Mutating a minibinder against an AraC/XylS-type protein from Bosea

The target is an HTH araC/xylS-type domain-containing protein from an unclassified Bosea, and the sequence used here may be just one domain of it. Its binding site spans helices and loops, mixing hydrophobic and small polar side chains with charged ones, most of them positive.

The target sequence is: MPKPQKRDNTYYLDRLKRDHPKIHADYLAGKFLSALQAFEAAGLKKRRSRLQELKSAWQAASSAEKVEFLRWLKIAAGTPTVATSSPPIAIDGLLQPWAKARIREIVKAKCLTSADLMQELGFERHDTSLFRALARENRITPDLVIALDKWLVVHAGL

The starting design, a minibinder of 66 residues, is: SNEIFIGDFLMLSGQVRDAMSEPDPSEEEFEMIEQNFRFVLQKMNPRERRIVLALLRFFRRFRARQ

Backbone model:
């Protein structure tokens, strides 16, 4: 009996060229982001979603790793008692619209100036970075994002 | 205290100046500045209120011309 052929990229590219010449030409023309995408389009490999990768990693993780991940996830999720918006509150330092709206609601309810808010977050009262992020779409530092995330959890019931 | 008043006044005056320097200021920024004025004024004695109100009147004239 012939030996099974190894199934690496070369094997699949040869199959793609032989069995699916249209898709192979499209791959060479740059219409696919990767060889894997071309293989999936031709039915040579099954697509694996990011969600399926997460589920597989979770199942393989040790009990200690699972506990650590859940602890991290609870911090990232933010809200112990009230369903608020989904984490994260910022993407690449830009506050999401729901987070800005929530911050505005809380500062209005507590009658906080921009300086008062910065002080509550543990930052200098004269630091303008958060005001500019709320008013003008400026980026904020990761430290400020972390402080805001905790602050929003504390004020979830307002 | 006098340090809190000075800090809050510098915040307000800086925000007004920054808004005046913006080539296309938004109504959202103006409303946030107005809110800061309102909350600062709640904490002020009568002398401090007069100073802050003078700045607020200046800001409102600028805002009305936009």

All structures and binding outcomes described here are computed predictions rather than measurements.

At the start, the binder's first helix lays Met11 against target Thr113, Ser114 and Ala115, and Gln15 against target Phe131. Its second helix sets Met32 on a hydrophobic patch, Asn36 beside target Ser114, and Phe39 along a target loop. Salt bridges also join the binder's acidic residues to target Arg104, Arg125, Arg132 and Arg136. Each design below is made from the best one so far, called the baseline, and compared with it.

The first design mutates glutamate 28 to isoleucine and isoleucine 33 to leucine, and is a far poorer predicted binder. In the baseline's second helix, Glu28 forms a salt bridge with target Arg104, while Ile33 grazes target Phe131. The variant cannot be placed reliably on the target, so its contacts are unknown. Losing the charge pair is a plausible cost, but the two mutations are not tested separately. Neither is kept.

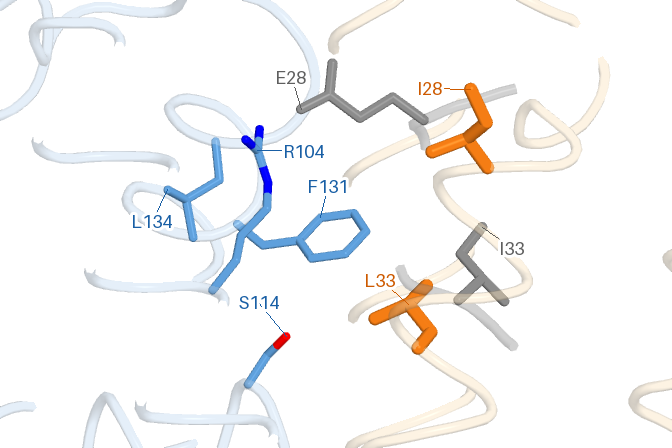
Glutamate 28 to isoleucine and isoleucine 33 to leucine are overlaid on the baseline pose near target Arg104 and Phe131, with old side chains gray, new ones orange and target residues blue. Throughout, dashed lines are the polar contacts of just the one model drawn; some don't hold up in repeat predictions, and the text doesn't count them.

Changing aspartate 8 to tyrosine gives a design that is far inferior by the score. Binder Asp8, in the first helix, pairs with target Arg125 but also lies near the like charge of target Asp116. Tyrosine removes both attraction and repulsion, and no dependable pose emerges. In this sequence, the attraction may matter more. The baseline stands.

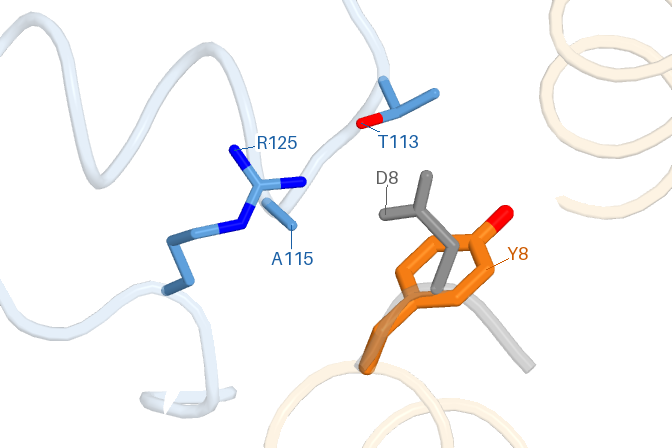
Aspartate 8 to tyrosine is overlaid on the baseline pose near target Thr113, Ala115 and Arg125.

Next, glutamate 29 to aspartate and phenylalanine 39 to tyrosine together make a much poorer predicted binder. On the binder's second helix, Glu29 reaches target Phe131 and Ala135 and pairs with Arg136, while Phe39 covers target Cys111, Leu112 and Thr113. The new arrangement is uncertain. A shorter acid might fall short of the arginine, or the added hydroxyl might lack a partner. Both mutations are dropped.

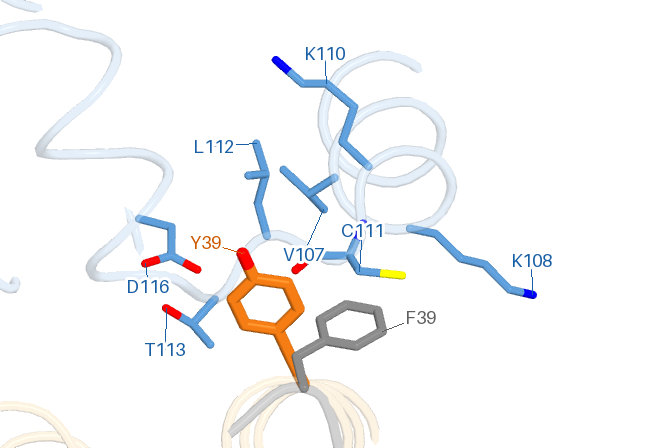
Phenylalanine 39 to tyrosine is overlaid on the baseline pose beside target Cys111, Leu112 and Thr113.

With asparagine 36 to arginine and valine 40 to isoleucine, the design is greatly inferior by the score. Binder Asn36 rests on target Thr113 and hydrogen bonds to both the backbone and side chain of Ser114; binder Val40, a turn along the helix, only brushes that threonine. The variant has no convincing placement and is set aside. A long, positive arginine may suit this close polar contact badly, though the extra bulk at position 40 could contribute.

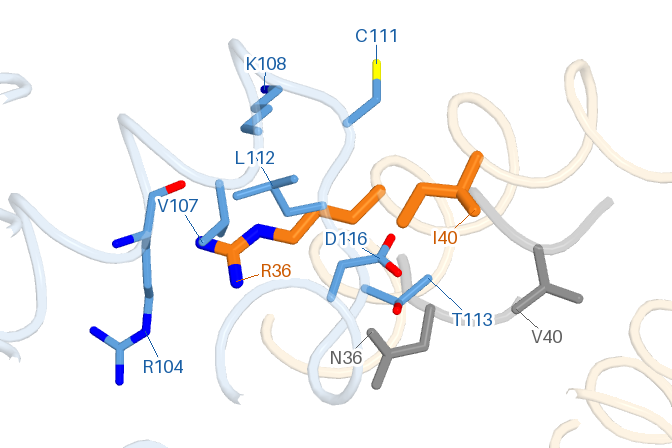
Asparagine 36 to arginine and valine 40 to isoleucine are overlaid on the baseline pose near target Val107, Leu112 and Thr113.

Mutating methionine 11 to leucine and valine 16 to isoleucine yields a far poorer predicted binder. In the binder's first helix, Met11 lies across target Thr113, Ser114 and Ala115, whereas Val16 has no consistent partner on the target. The new contacts cannot be assigned, but branched leucine may follow this surface less well than flexible methionine. An indirect effect from position 16 is also possible. The baseline is unchanged.

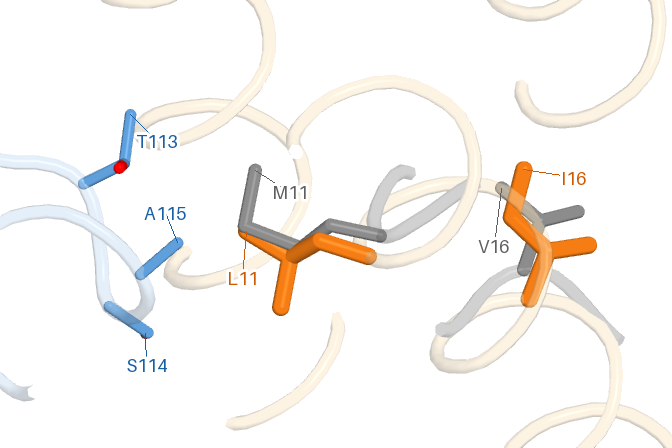
Methionine 11 to leucine and valine 16 to isoleucine are shown with target Thr113, Ser114 and Ala115.

Alanine 19 to isoleucine, on its own, is far inferior by the score. Binder Ala19, in the first helix, makes only glancing contact with target Arg136, and the variant's position is unresolved. So light a contact does not explain so large a loss, although crowding by the bigger side chain is conceivable. Alanine stays.

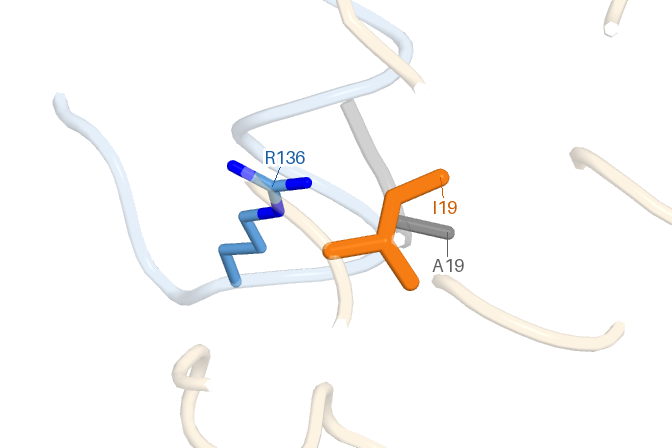
Alanine 19 to isoleucine is overlaid on the baseline pose beside target Arg136.

The design combining isoleucine 33 to glutamate with asparagine 36 to leucine is a much poorer predicted binder. It puts a charge where binder Ile33 skims target Phe131, removes the amide that bonds to target Ser114, and has no trustworthy pose. Both replacements of binder Asn36 fit the idea that its short polar side chain matters, but each comes with a second mutation. The starting design remains the baseline.

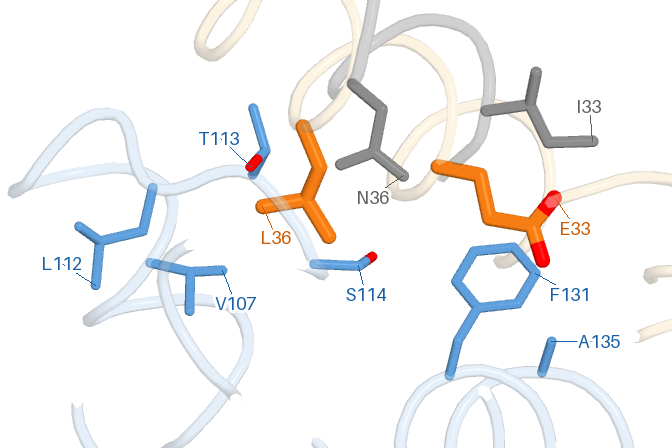
Isoleucine 33 to glutamate and asparagine 36 to leucine are overlaid on the baseline pose near target Thr113, Ser114 and Phe131.

Aspartate 8 to tryptophan, paired with methionine 32 to valine, is inferior by the score, and by a wide margin. Binder Met32 lies on target Phe131, Leu134 and Ala135, a hydrophobic patch that valine, shorter and less suited to a helix, may struggle to reach. Tryptophan meanwhile cannot keep the salt bridge to target Arg125. No reliable complex is predicted, either mutation could be responsible, and neither goes forward.

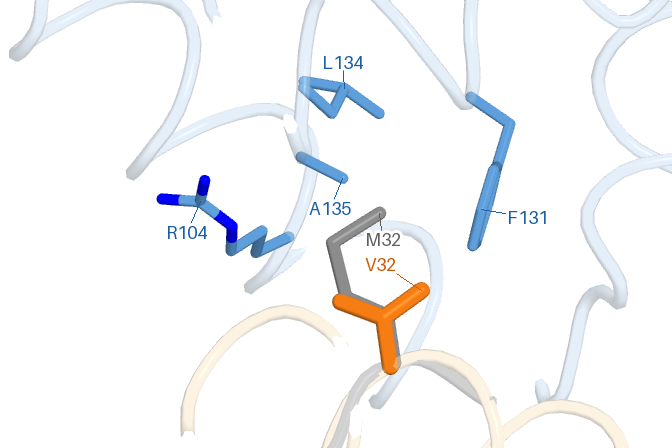
Methionine 32 to valine is overlaid on the baseline pose near target Phe131, Leu134 and Ala135.

Changing glycine 7 to serine gives a better predicted binder. Gly7, in the binder's first helix, has no lasting contact with the target, whereas Ser7 hydrogen bonds to target Arg125. Elsewhere, binder Gln35 now rests against target Lys108. The added bond probably helps secure this end of the helix, and replacing flexible glycine may steady the helix itself. This design becomes the baseline.

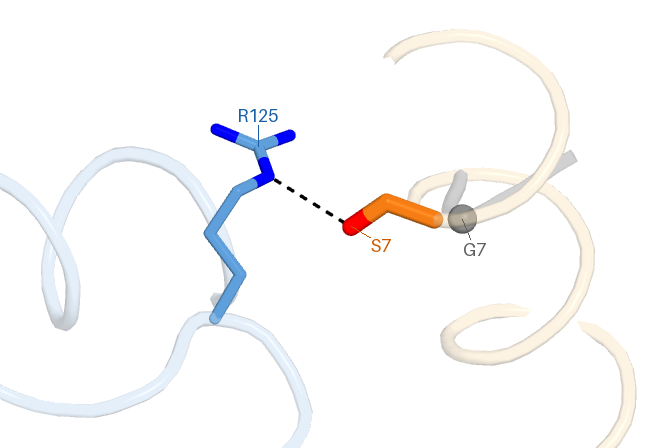
Glycine 7 to serine is shown with target Arg125.

On that baseline, aspartate 8 to proline is far inferior by the score. Proline cannot reproduce the pairing of binder Asp8 with target Arg125, and the variant finds no clear placement. Lacking a backbone amide hydrogen, proline may also distort the first helix right beside Ser7. The mutation is discarded.

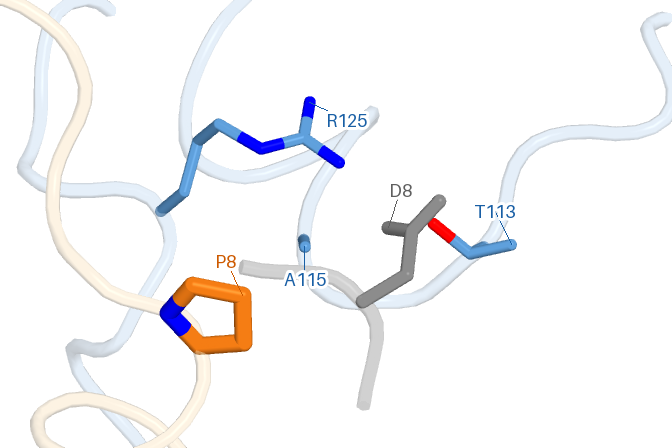
Aspartate 8 to proline is overlaid on the baseline pose near target Thr113, Ala115 and Arg125.

Lysine 43 to glutamate produces a much poorer predicted binder. Lys43, in the binder's second helix, forms a salt bridge with target Asp116 while sitting near the positive target Arg125. Reversing the charge could favor the arginine, but would trade attraction to the aspartate for repulsion. That may explain the loss, though the pose is too uncertain to tell. Lysine is retained.

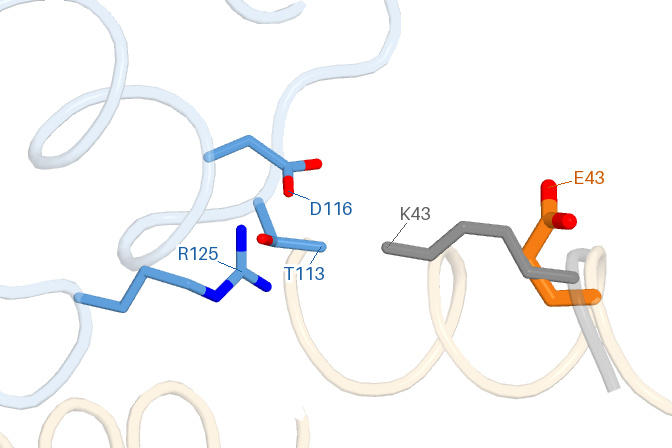
Lysine 43 to glutamate is overlaid on the baseline pose near target Asp116 and Arg125.

Mutating lysine 43 to phenylalanine leaves the design far inferior by the score. A neutral ring neither repels target Arg125 nor pairs with target Asp116, and its actual contacts cannot be established. Together, the two substitutions suggest that this baseline benefits from a positive charge here, perhaps because binder Asp8 lies close to that target aspartate. The baseline holds.

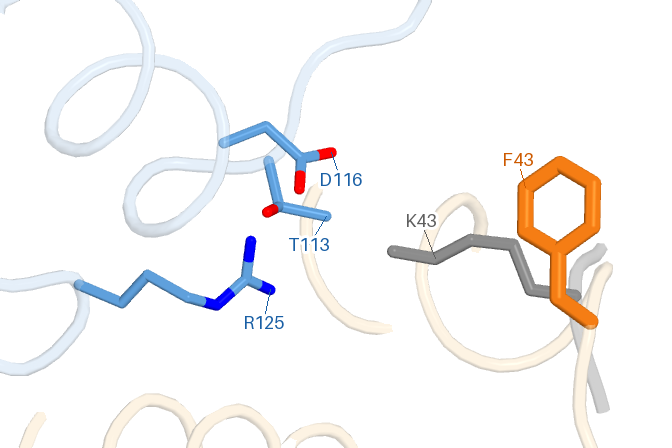
Lysine 43 to phenylalanine is shown with target Thr113, Asp116 and Arg125.

A design with aspartate 8 to isoleucine and methionine 20 to glutamine is a far poorer predicted binder. Isoleucine gives up the salt bridge to target Arg125 and offers no polar group in return. Binder Met20, also in the first helix, has no regular target contact, but could matter to the fold. The binding mode is unresolved, the effects cannot be separated, and both mutations are left behind.

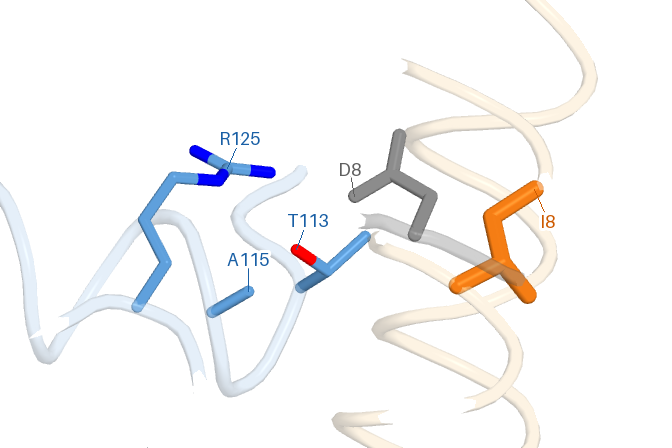
Aspartate 8 to isoleucine is overlaid on the baseline pose near target Thr113, Ala115 and Arg125.

Aspartate 8 to tyrosine, made on the current baseline, is superior by the score. Binder Tyr8 lies against target Thr113, Asp116 and Arg125 and hydrogen bonds to Asp116, so a like-charge neighbor becomes a partner at the price of the old salt bridge. Binder Glu22 gains packing against target Arg136, while binder Lys43 loses both its bridge to target Asp116 and its closeness to Arg125. The same mutation fares very badly in the starting design, and the only difference now is Ser7. Perhaps serine's hold on target Arg125 frees position 8 for another role. The new baseline carries both Ser7 and Tyr8.

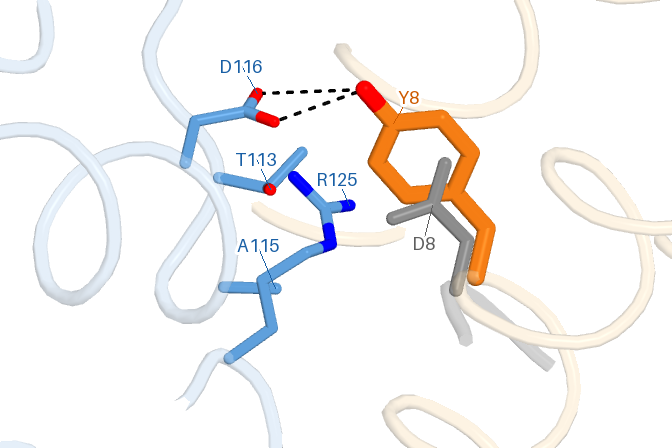
Aspartate 8 to tyrosine is shown with target Thr113, Ala115, Asp116 and Arg125.

Glutamine 15 to tyrosine makes a much poorer predicted binder. Gln15, in the binder's first helix, rests on target Phe131, but Tyr15 keeps no consistent target contact, and the binder adopts a different pose. The rigid ring may be too bulky for the original space: an aromatic neighbor does not guarantee room to stack. The mutation is not kept.

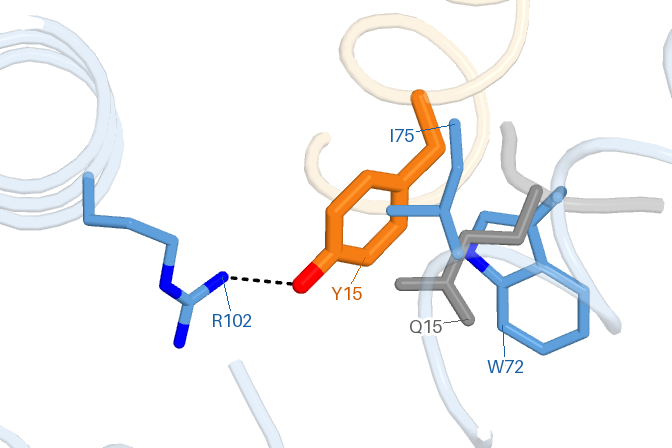
Glutamine 15 to tyrosine is shown with the baseline binder overlaid on the variant's pose, near target Trp72, Ile75 and Arg102.

With glutamine 15 to methionine and glutamate 22 to glutamine, the design is a better predicted binder. Binder Met15 keeps the contact with target Phe131, and a flexible, nonpolar chain of about glutamine's size plausibly suits that ring. In the binder's loop, Gln22 still leans on target Arg136 but forms no salt bridge. Binder Asp18 exchanges a backbone hydrogen bond with that arginine for a salt bridge, and binder Glu29 loses its packing against target Phe131 and Arg136. Neither mutation can be credited alone, and both enter the baseline.

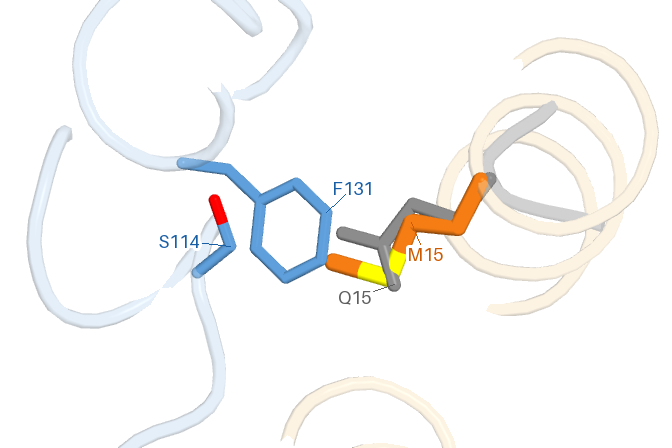
Glutamine 15 to methionine is shown with target Ser114 and Phe131.

Serine 7 to alanine, together with glutamine 22 to methionine, is far inferior by the score. Alanine lacks the hydroxyl that can bond to target Arg125, and methionine removes a polar amide from beside target Arg136. No credible pose remains. The result agrees with an anchoring role for binder Ser7, although the loop mutation may share responsibility. Neither is adopted.

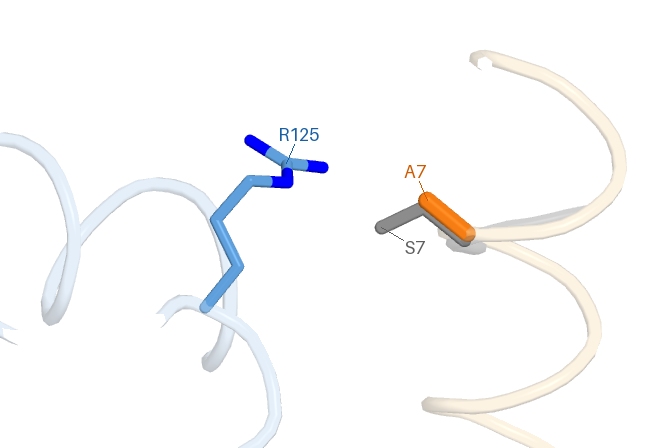
Serine 7 to alanine is overlaid on the baseline pose beside target Arg125.

The best design overall carries glycine 7 to serine, aspartate 8 to tyrosine, glutamine 15 to methionine and glutamate 22 to glutamine. It is a far better predicted binder than the start, and its interface is modelled with confidence.

Its sequence is: SNEIFISYFLMLSGMVRDAMSQPDPSEEEFEMIEQNFRFVLQKMNPRERRIVLALLRFFRRFRARQ

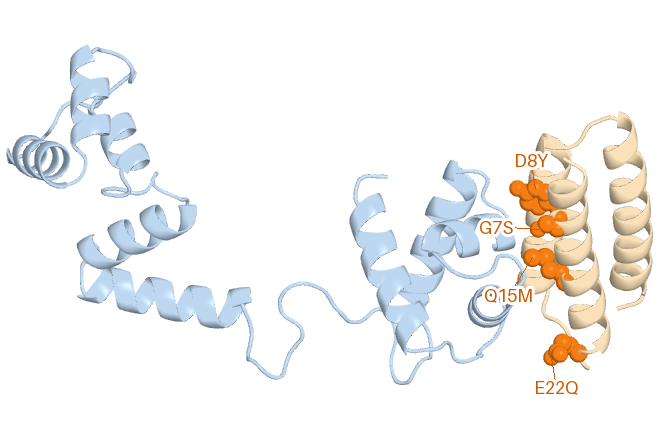
The whole final complex is shown with the target pale blue, the binder pale orange and the side chains that differ from the start as orange spheres.

For this target, the predictions favor a small hydrogen-bonding serine at binder position 7, facing target Arg125, and, with that serine present, a tyrosine at position 8 that packs against and bonds to target Asp116. They favor flexible nonpolar side chains in the middle of the interface: binder Met11 across target Thr113 to Ala115, and binder Met15 and Met32 around target Phe131. Binder Asn36 supplies a short polar link to the backbone of target Ser114, and binder Phe39 a ring against target Lys108, Cys111 and Leu112. Acids meet the other arginines, with binder Glu28 at target Arg104 and binder Asp18 and Glu29 at target Arg136, where neutral Gln22 of the binder also packs. Support for several of these choices comes from modelled contacts and paired mutations, so their individual weights are uncertain.

The predictions disfavor proline at binder position 8, tyrosine there without Ser7, tyrosine at 15, isoleucine at 19, and glutamate or phenylalanine at 43, at least while Asp8 is present. More tentatively, they argue against branched replacements for the binder's Met11 and Met32, and against giving up its Asn36 or Glu28.